Substitutions in a nanobody directed at an NYN domain-containing protein

The site on this NYN domain-containing protein posed a problem of mixed chemistry. A helical stretch displayed tyrosine and leucine among asparagine and lysine, while neighbouring loops carried both acidic and basic groups. A binder had to cover the few nonpolar surfaces without leaving the surrounding polar groups unpaired.

Target sequence: MIVRNKEQRIVVLVDVQNLYYSAKNLYNSRINFKNLLKLAIQSRNLTRAIAYVIKSDINEKESDFFSAINEAGFEVKEKDLQIFPGGNKKGDWDVGIAMDAIRLGQKVDSVILISGDGDYIPVVNYLQQSLGCLVEIIAFGKTCSKNLIDIADSFTDIENFKKDLLFMKKDANHGYSLPRFTSPLSRNASHKPQLK

Starting nanobody (VHH): QVQLQESGGGLVQAGGSLRLSCAASGSTSSIDFTGWYRQAPGKQRELVAVIGGSETTYADSVKGRFTISRDNAKNTVYLQMDSLRPEDTAVYYCNAVDLSSPPQEYWGQGTQVTVSS

Structure prediction before any mutation:
């Protein structure tokens, strides 16, 4: 459990692929990135919000998808999907996200990492132990690493906010649309949900 | 690498049933989700059913008619399709997702299902 106040400086880093595949496969749904960012900020002092994407890994209209993320308030960092001999394809932001977390963590009170991937555990430990940062995790509880949840200073389960954070497409991918919501802050009353 | 091989497609009359199989081989222990997508002519590929851990997800259009299941001993995922309708006509693709870093998505070659009226 952590204390949040409006004077805290925060950075938000989003592993878009991790969220995209979890939302799609668990709930046949898309992420409302505007509401996600509002949930992460919680009336604090945002320094930067960065979403990390791999071009040509997502079978949506990519330009509309990336534009929606940018219009939600994120800087979008793109990486091309690499194609190797034999047709193997790779795209990976792990090291990039970890290096940005270290660099930006030096300037903030809390790093908010939006990913369930346990491969981030070493950088979480570093931010906490060497930089003295709080590290907050937002992810789907069903696909999030248990060890990542255990070491985080705070864990927010997206599944507790499905109505605000997830939406269904009506037709097969004619475009990526974000639903319009009133302020998510009026609906996000607690940093410590009571789960039993 | 993961390889996915579909089987079980074919021609069936409306009201009939088919069972699709997706056999996975290779580095299958890291797979988080396996499922089925379909693409009808002139339409975009859409989710049909997905299984991961103890969770199952179905498109609204197939709920109550289709059942996804898994046989871990055979590394095979099945889609039982009952009460088939002509609008279920499509190429059905097996899909697998490994959420490890980086996330990896694998697709089969597809199997045709044609439902005649």
């Amino acid at each position: 459990m952590i204390v949040r106040n409006k004077e805290q400086r925060i950075v938000v880093l989003v592993d878009v692929q991790n969220l995209y595949y979890s939302a799609k496969n668990l709930y046949n749904s898309r992420i409302n990135f505007k509401n996600l960012l509002k949930l992460a900020i919680q009336s604090r002092n945002l320094t930067r919000a960065i979403a990390y994407v791999i071009k040509s890994d997502i079978n949506e209209k990519e330009s509309d998808f990336f534009s929606a993320i940018n219009e939600a308030g994120f800087e979008v960092k793109e990486k091309d999907l690499q194609i190797f001999p034999g047709g193997n394809k790779k795209g990976d932001w792990d090291v990039g996200i970890a290096m940005d977390a270290i660099r930006l963590g030096q300037k903030v009170d809390s790093v908010i990492l939006i990913s369930g991937d346990g491969d981030y555990i070493p950088v979480v430990n570093y931010l906490q132990q060497s930089l003295g940062c709080l590290v907050e995790i937002i992810a789907f509880g069903k696909t999030c690493s248990k060890n990542l949840i255990d070491i985080a200073d705070s864990f927010t389960d997206i599944e507790n906010f499905k109505k605000d954070l997830l939406f269904m497409k009506k037709d097969a991918n004619h475009g990526y649309s974000l639903p319009r919501f009133t302020s998510p802050l009026s609906r996000n009353a607690s940093h410590k949900p009571q789960l039993k | 690498q993961v390889q996915l091989q579909e089987s079980g497609g074919g021609l069936v009359q409306a009201g009939g049933s088919l069972r699709l199989s997706c056999a996975a081989s290779g580095s299958t222990s890291s797979i988080d989700f396996t499922g089925w997508y379909r693409q009808a002519p002139g339409k975009q590929r859409e989710l049909v059913a997905v299984i991961g851990g103890s969770e199952t997800t179905y498109a609204d259009s197939v709920k109550g008619r289709f059942t996804i299941s898994r046989d871990n001993a055979k590394n095979t995922v099945y889609l039982q399709m009952d009460s088939l309708r002509p609008e279920d006509t499509a190429v059905y693709y097996c899909n697998a997702v490994d959420l490890s870093s980086p996330p990896q998505e694998y697709w089969g070659q597809g199997t045709q299902v044609t439902v005649s009226s």

Residues are numbered sequentially along each chain, not by an antibody scheme, and all substitutions are in the binder. Every structure and binding outcome here came from prediction, with nothing measured.

In the starting model, binder Phe33 and Thr57 lay against the target's Asn25 and Leu26, while CDR3 covered target Tyr21. Each variant was built on and compared with the working design, initially this starting sequence.

Variant 1. The model indicated that A59L+Q104K left the interface about as strong as before. Leu59 in CDR2 grazed target Asn28, where alanine had made no steady contact. In CDR3, Lys104 lost the glutamine's faint contact with target Lys89. The pose shifted, but one marginal contact had apparently just replaced another, and neither substitution was kept.

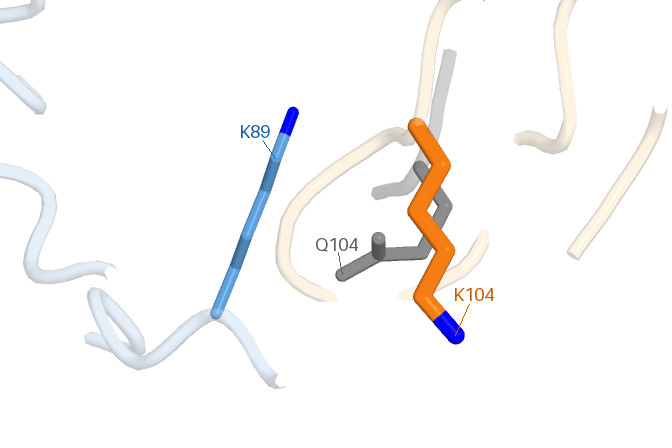
Q104K beside target Lys89, with the old side chain gray, the new one orange and target residues blue, as in all the close-ups. Only one of the repeated predictions is pictured each time, with dashes for its possible hydrogen bonds; only those that persist from model to model count as bonds in the text.

Variant 2. With S101Y+P103Y, the binder was expected to bind far less tightly. In CDR3, Ser101 had hydrogen-bonded to target Asp94, and Pro103 had rested on target Gln17 and Tyr21. The variant could not be placed reliably. Two aromatic rings may have been too bulky here, and losing proline may have loosened the loop. The pair was discarded.

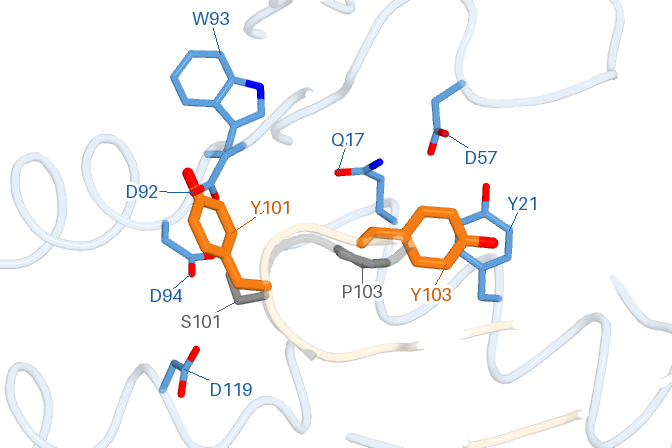
S101Y+P103Y overlaid on the earlier pose, near target Gln17, Tyr21 and Asp94.

Variant 3. E55K+S100R was evaluated for binding, and the prediction was favorable. In CDR2, Glu55 had formed a salt bridge with target Lys142. Lys55 gave that up, but hydrogen-bonded to the backbone of target Leu26 and lay along Leu26, Tyr27 and Lys142, as suits a long aliphatic chain with a terminal donor. Arg100 in CDR3 brushed target Asp119 as well as the Asp117 that serine had touched, plausibly adding some electrostatic attraction. As the pose shifted, binder Phe33 reached target Ser22, binder Tyr37 hydrogen-bonded to target Asn25, and binder Pro102 met target Lys89. The gain could not be assigned to either substitution, and both entered the working design.

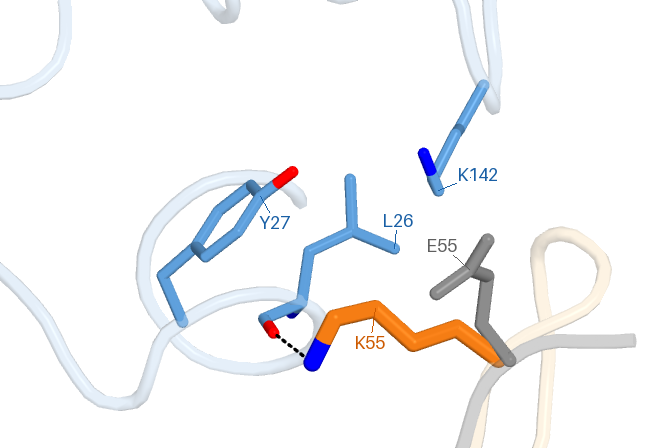
E55K with target Leu26, Tyr27 and Lys142.

Variant 4. If G53L+S101M were made, the binder was predicted to bind much worse. Gly53 in CDR2 had sat at the edge of target Leu26, Lys142 and Thr143. Ser101 by now hydrogen-bonded to target Asp15, Asp117 and Tyr120, an arrangement that methionine's side chain could not reproduce. No dependable pose emerged, perhaps because of those lost bonds or crowding by leucine, and the variant was dropped.

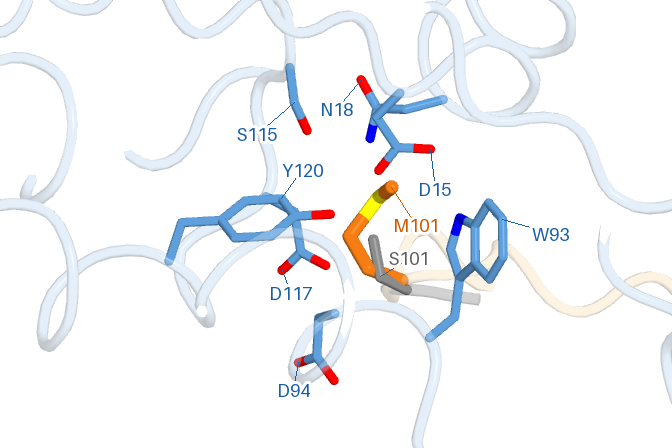
S101M overlaid on the earlier pose, among target Asp15, Asp117 and Tyr120.

Variant 5. Applied to this binder, G52K+L99R was predicted to be highly detrimental. Gly52 in CDR2 had just reached target Leu26. Leu99 in CDR3 had packed against target Tyr21 and Thr143, with its backbone hydrogen-bonded to target Asn18. The model found no convincing placement, possibly because long, charged side chains fitted poorly into these close, uncharged surroundings. Neither was retained.

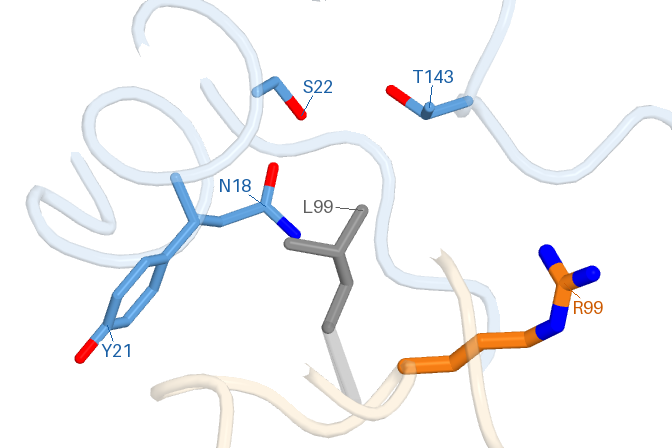
L99R overlaid on the earlier pose, with target Asn18, Tyr21 and Thr143.

Variant 6. Given F33G+G53N, the model expected greatly diminished binding. Phe33 in CDR1 had spanned target Ser22, Asn25, Leu26 and Thr143, and glycine left nothing to fill that space. Asn53 added a side chain where the binder had skimmed target Leu26, Lys142 and Thr143. The complex was too uncertain to interpret, though lost ring packing was a plausible cause. The working design stood.

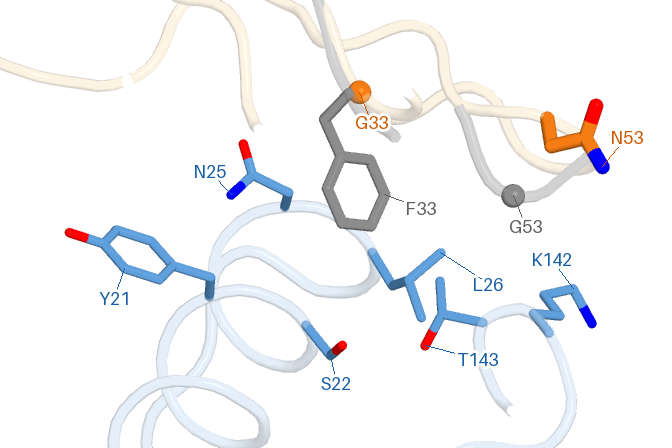
F33G+G53N overlaid on the earlier pose, facing target Ser22, Asn25, Leu26 and Thr143.

Variant 7. The model indicated that F33P+R100F weakened the interface severely. Proline could hardly match the reach of Phe33 across target Asn25 and Leu26, and would also constrain the CDR1 backbone. Phe100 removed a positive charge from beside target Asp117 and Asp119. Either might explain the lack of a trustworthy pose, and both were set aside.

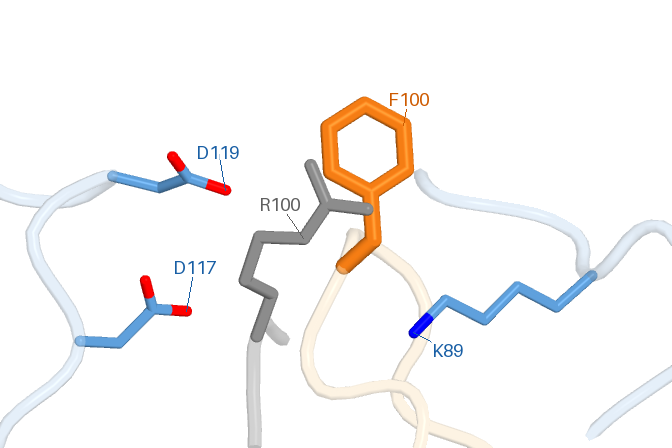
R100F overlaid on the earlier pose, near target Lys89, Asp117 and Asp119.

Variant 8. With N95G+S101G, much looser binding was expected. Asn95, at the base of CDR3, had only brushed target Asn25. Gly101 lacked the hydroxyl that had engaged the target's Asp15, Asp117 and Tyr120 cluster, and two glycines probably made the loop more mobile. No reliable complex was obtained, so the working design was unchanged.

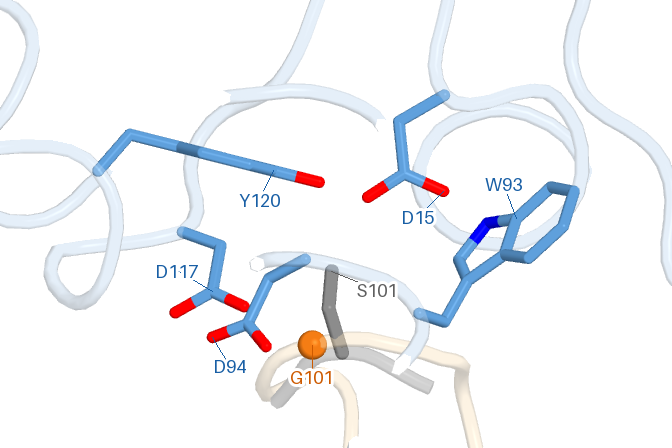
S101G overlaid on the earlier pose, with target Asp15, Asp117 and Tyr120.

Variant 9. T57V+P102G was evaluated, and the predicted effect was strongly unfavorable. Thr57 in CDR2 had hydrogen-bonded to the backbone of target Asn25 and Leu26; valine has nearly the same shape but no hydroxyl. Gly102 removed a ring that had nestled against target Leu81, Lys89 and Trp93. The variant's position was uncertain and the two losses could not be separated. It was not carried forward.

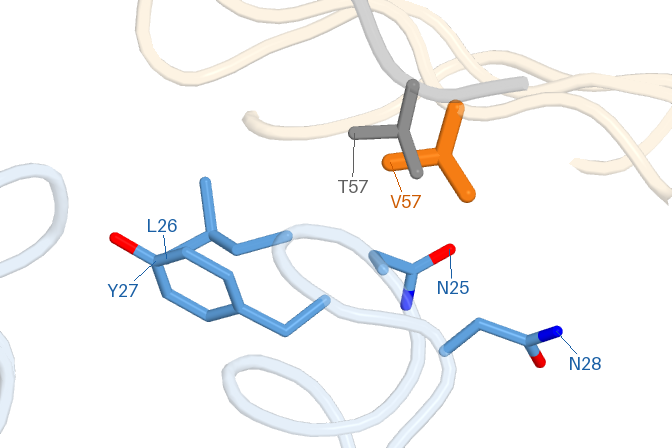
T57V beside target Asn25, Leu26, Tyr27 and Asn28.

Variant 10. If F33Y+N95Q were made, binding was predicted to be far worse. Both changes were conservative, adding a hydroxyl to the ring that covered target Ser22, Asn25, Leu26 and Thr143, and a methylene to the amide near target Asn25. Yet no credible pose resulted. There may have been little spare room, but the contacts did not settle the cause. Both were discarded.

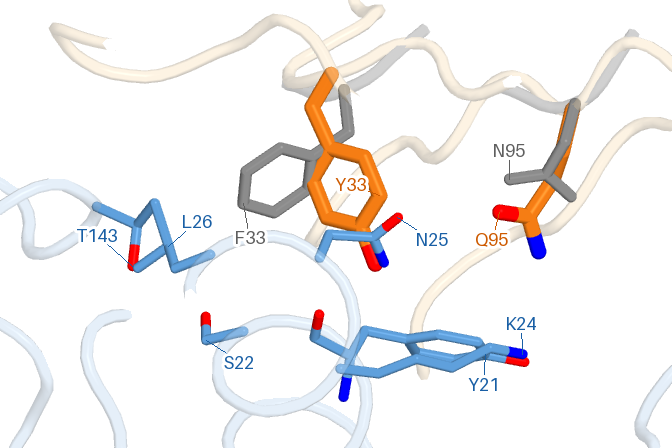
F33Y+N95Q overlaid on the earlier pose, around target Ser22, Asn25, Leu26 and Thr143.

Variant 11. Applied to the working design, P102Q+Q104K was predicted to be beneficial. Pro102 had packed against target Leu81, Lys89 and Trp93. Gln102 instead lay on target Gly91 and Asp92 and hydrogen-bonded to Gln17 and the Gly91 backbone, using an amide well suited to this polar surface. Position 104 moved from target Lys89 to Gln17 and Tyr21, which binder Pro103 vacated as the pose shifted. Q104K had brought no evident gain alongside A59L in variant 1, so its value may have depended on the rearranged loop. Both substitutions joined the working design.

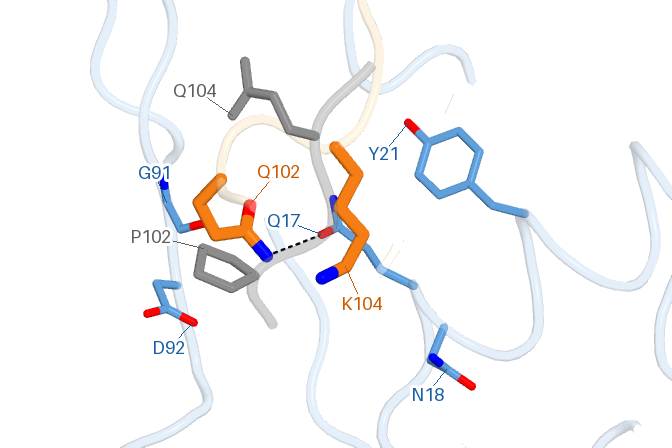
P102Q+Q104K with target Gln17, Tyr21, Gly91 and Asp92, the old binder overlaid on the new pose.

Variant 12. Given V97T+R100K, the model expected essentially unaltered binding. Thr97 in CDR3 packed on target Tyr21 as valine had, and Lys100 stayed near target Asp117 while losing touch with Asp119. In a shifted pose, binder Leu99 gained contact with that tyrosine and binder Glu105 lost its hydrogen bond to it. Preserving shape at 97 and charge at 100 seemed sufficient, but the pair offered no advantage and was not kept.

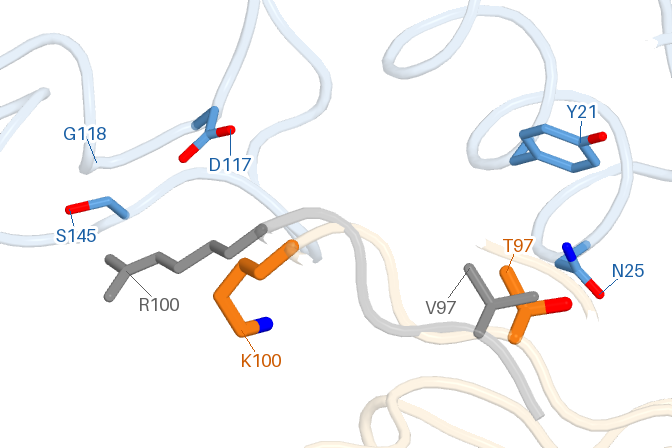
V97T+R100K with target Tyr21, Asn25 and Asp117.

Variant 13. The model indicated that R100I+P103S greatly weakened the interface. Arg100 had only skirted target Asp117 and Asp119, and Pro103 target Lys89, so direct contacts did little to explain why no reliable pose remained. Loss of charge or of loop rigidity may have contributed. The working design stood.

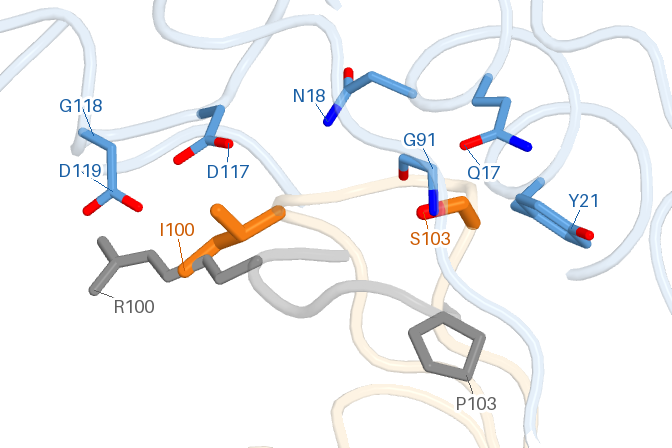
R100I+P103S overlaid on the earlier pose, near target Gln17, Tyr21, Asp117 and Asp119.

Variant 14. With L99Q+E105R, the binder was expected to bind much less tightly. Leu99 had rested on target Thr143, and glutamine made that position polar. Glu105 in CDR3 had packed against and hydrogen-bonded to target Tyr21 while forming a salt bridge with Lys24. Arginine would set like charges together, a plausible reason why the variant could not be positioned with confidence. It was dropped.

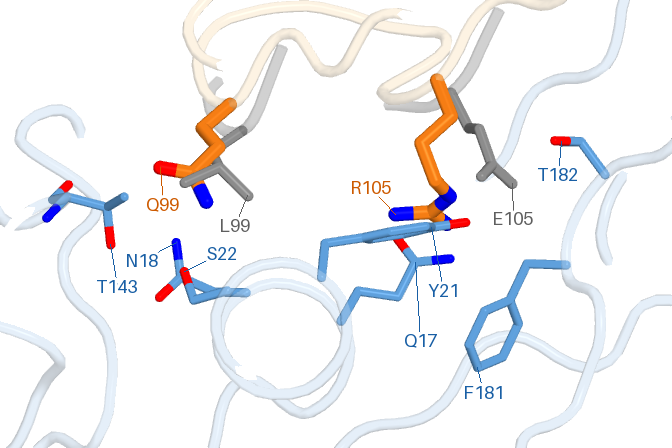
L99Q+E105R overlaid on the earlier pose, with target Tyr21 and Thr143.

Variant 15. G53D+R100G was evaluated, and the computed verdict was strongly unfavorable. The pose shifted, and Asp53 held no steady contact where glycine had grazed target Leu26 and Lys142. Gly100 remained marginally in touch with target Asp117 and Asp119, but offered no countercharge. Such small contact changes did not account for so large a loss, although the added net negative charge might have mattered. Neither substitution was kept.

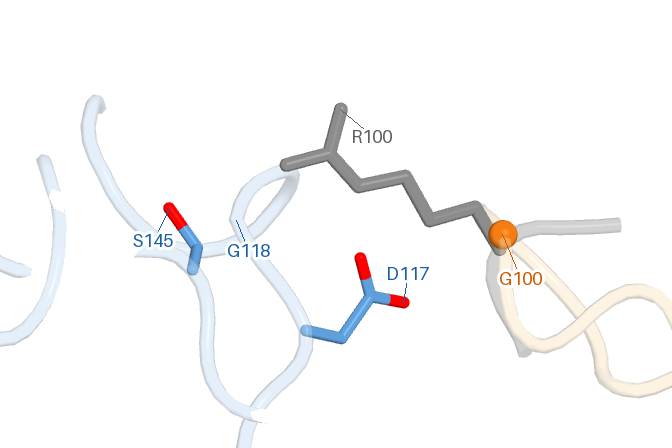
R100G near target Asp117, Gly118 and Ser145.

Variant 16. If F33M+G53D were made, the binder was predicted to bind worse. Met33 preserved packing on target Asn25, Leu26 and Thr143 but missed Ser22, and Asp53 again found no stable partner. The pose shifted, costing binder Val97 its packing and binder Glu105 its hydrogen bond, both with target Tyr21. Methionine seemed a partial stand-in for the ring, though G53D could have caused the decline. The variant was not retained.

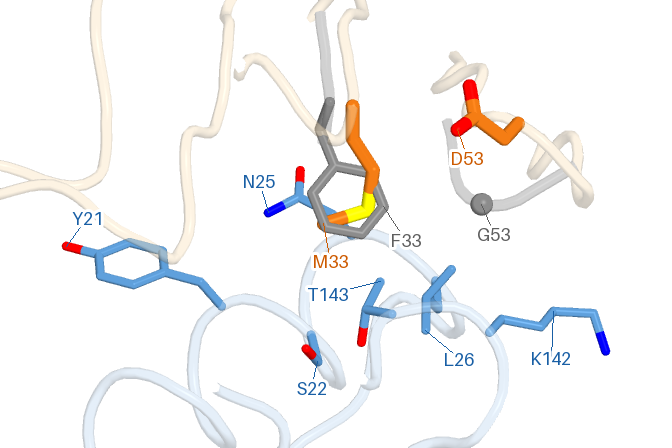
F33M+G53D facing target Ser22, Asn25, Leu26, Lys142 and Thr143.

The best design overall was variant 11, carrying E55K+S100R+P102Q+Q104K. Its predicted binding was far better than that of the start, and its interface was modelled with confidence.

Final sequence: QVQLQESGGGLVQAGGSLRLSCAASGSTSSIDFTGWYRQAPGKQRELVAVIGGSKTTYADSVKGRFTISRDNAKNTVYLQMDSLRPEDTAVYYCNAVDLRSQPKEYWGQGTQVTVSS

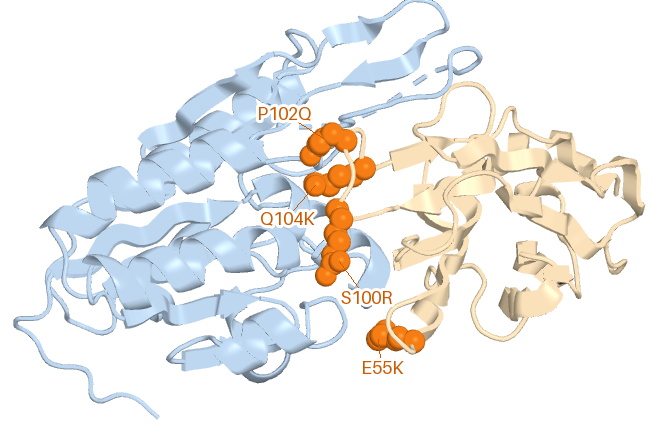
The final complex, with the target pale blue, the binder pale orange and side chains that differ from the start as orange spheres.

The predictions favored a binder anchored on the target's helical stretch from Gln17 to Leu26, with the caveat that every substitution was tested in a pair. They favored phenylalanine at binder position 33 over target Asn25 and Leu26, with Lys55 and Thr57 as hydrogen-bond donors to the nearby target backbone. Target Tyr21 was best covered by a small branched residue at 97, the chain of Lys104, and an acidic Glu105 that also paired with target Lys24. Binder Leu99 supplied nonpolar packing on target Thr143, and Gln102 an amide for target Gln17 and Gly91. A positive charge at 100, near target Asp117, appeared useful despite little contact. Framework contacts, including binder Asp60 with target Lys170 and binder Trp107 with target Pro184, went untested.

The predictions disfavored variants that added side chains at binder Gly52 or Gly53, replaced Phe33, removed the Thr57 hydroxyl or reversed the charge at 105. Those that altered Asn95, Leu99, Ser101 or Pro103 also fared poorly, although the Ser101 hydrogen bonds were not among the final design's main contacts.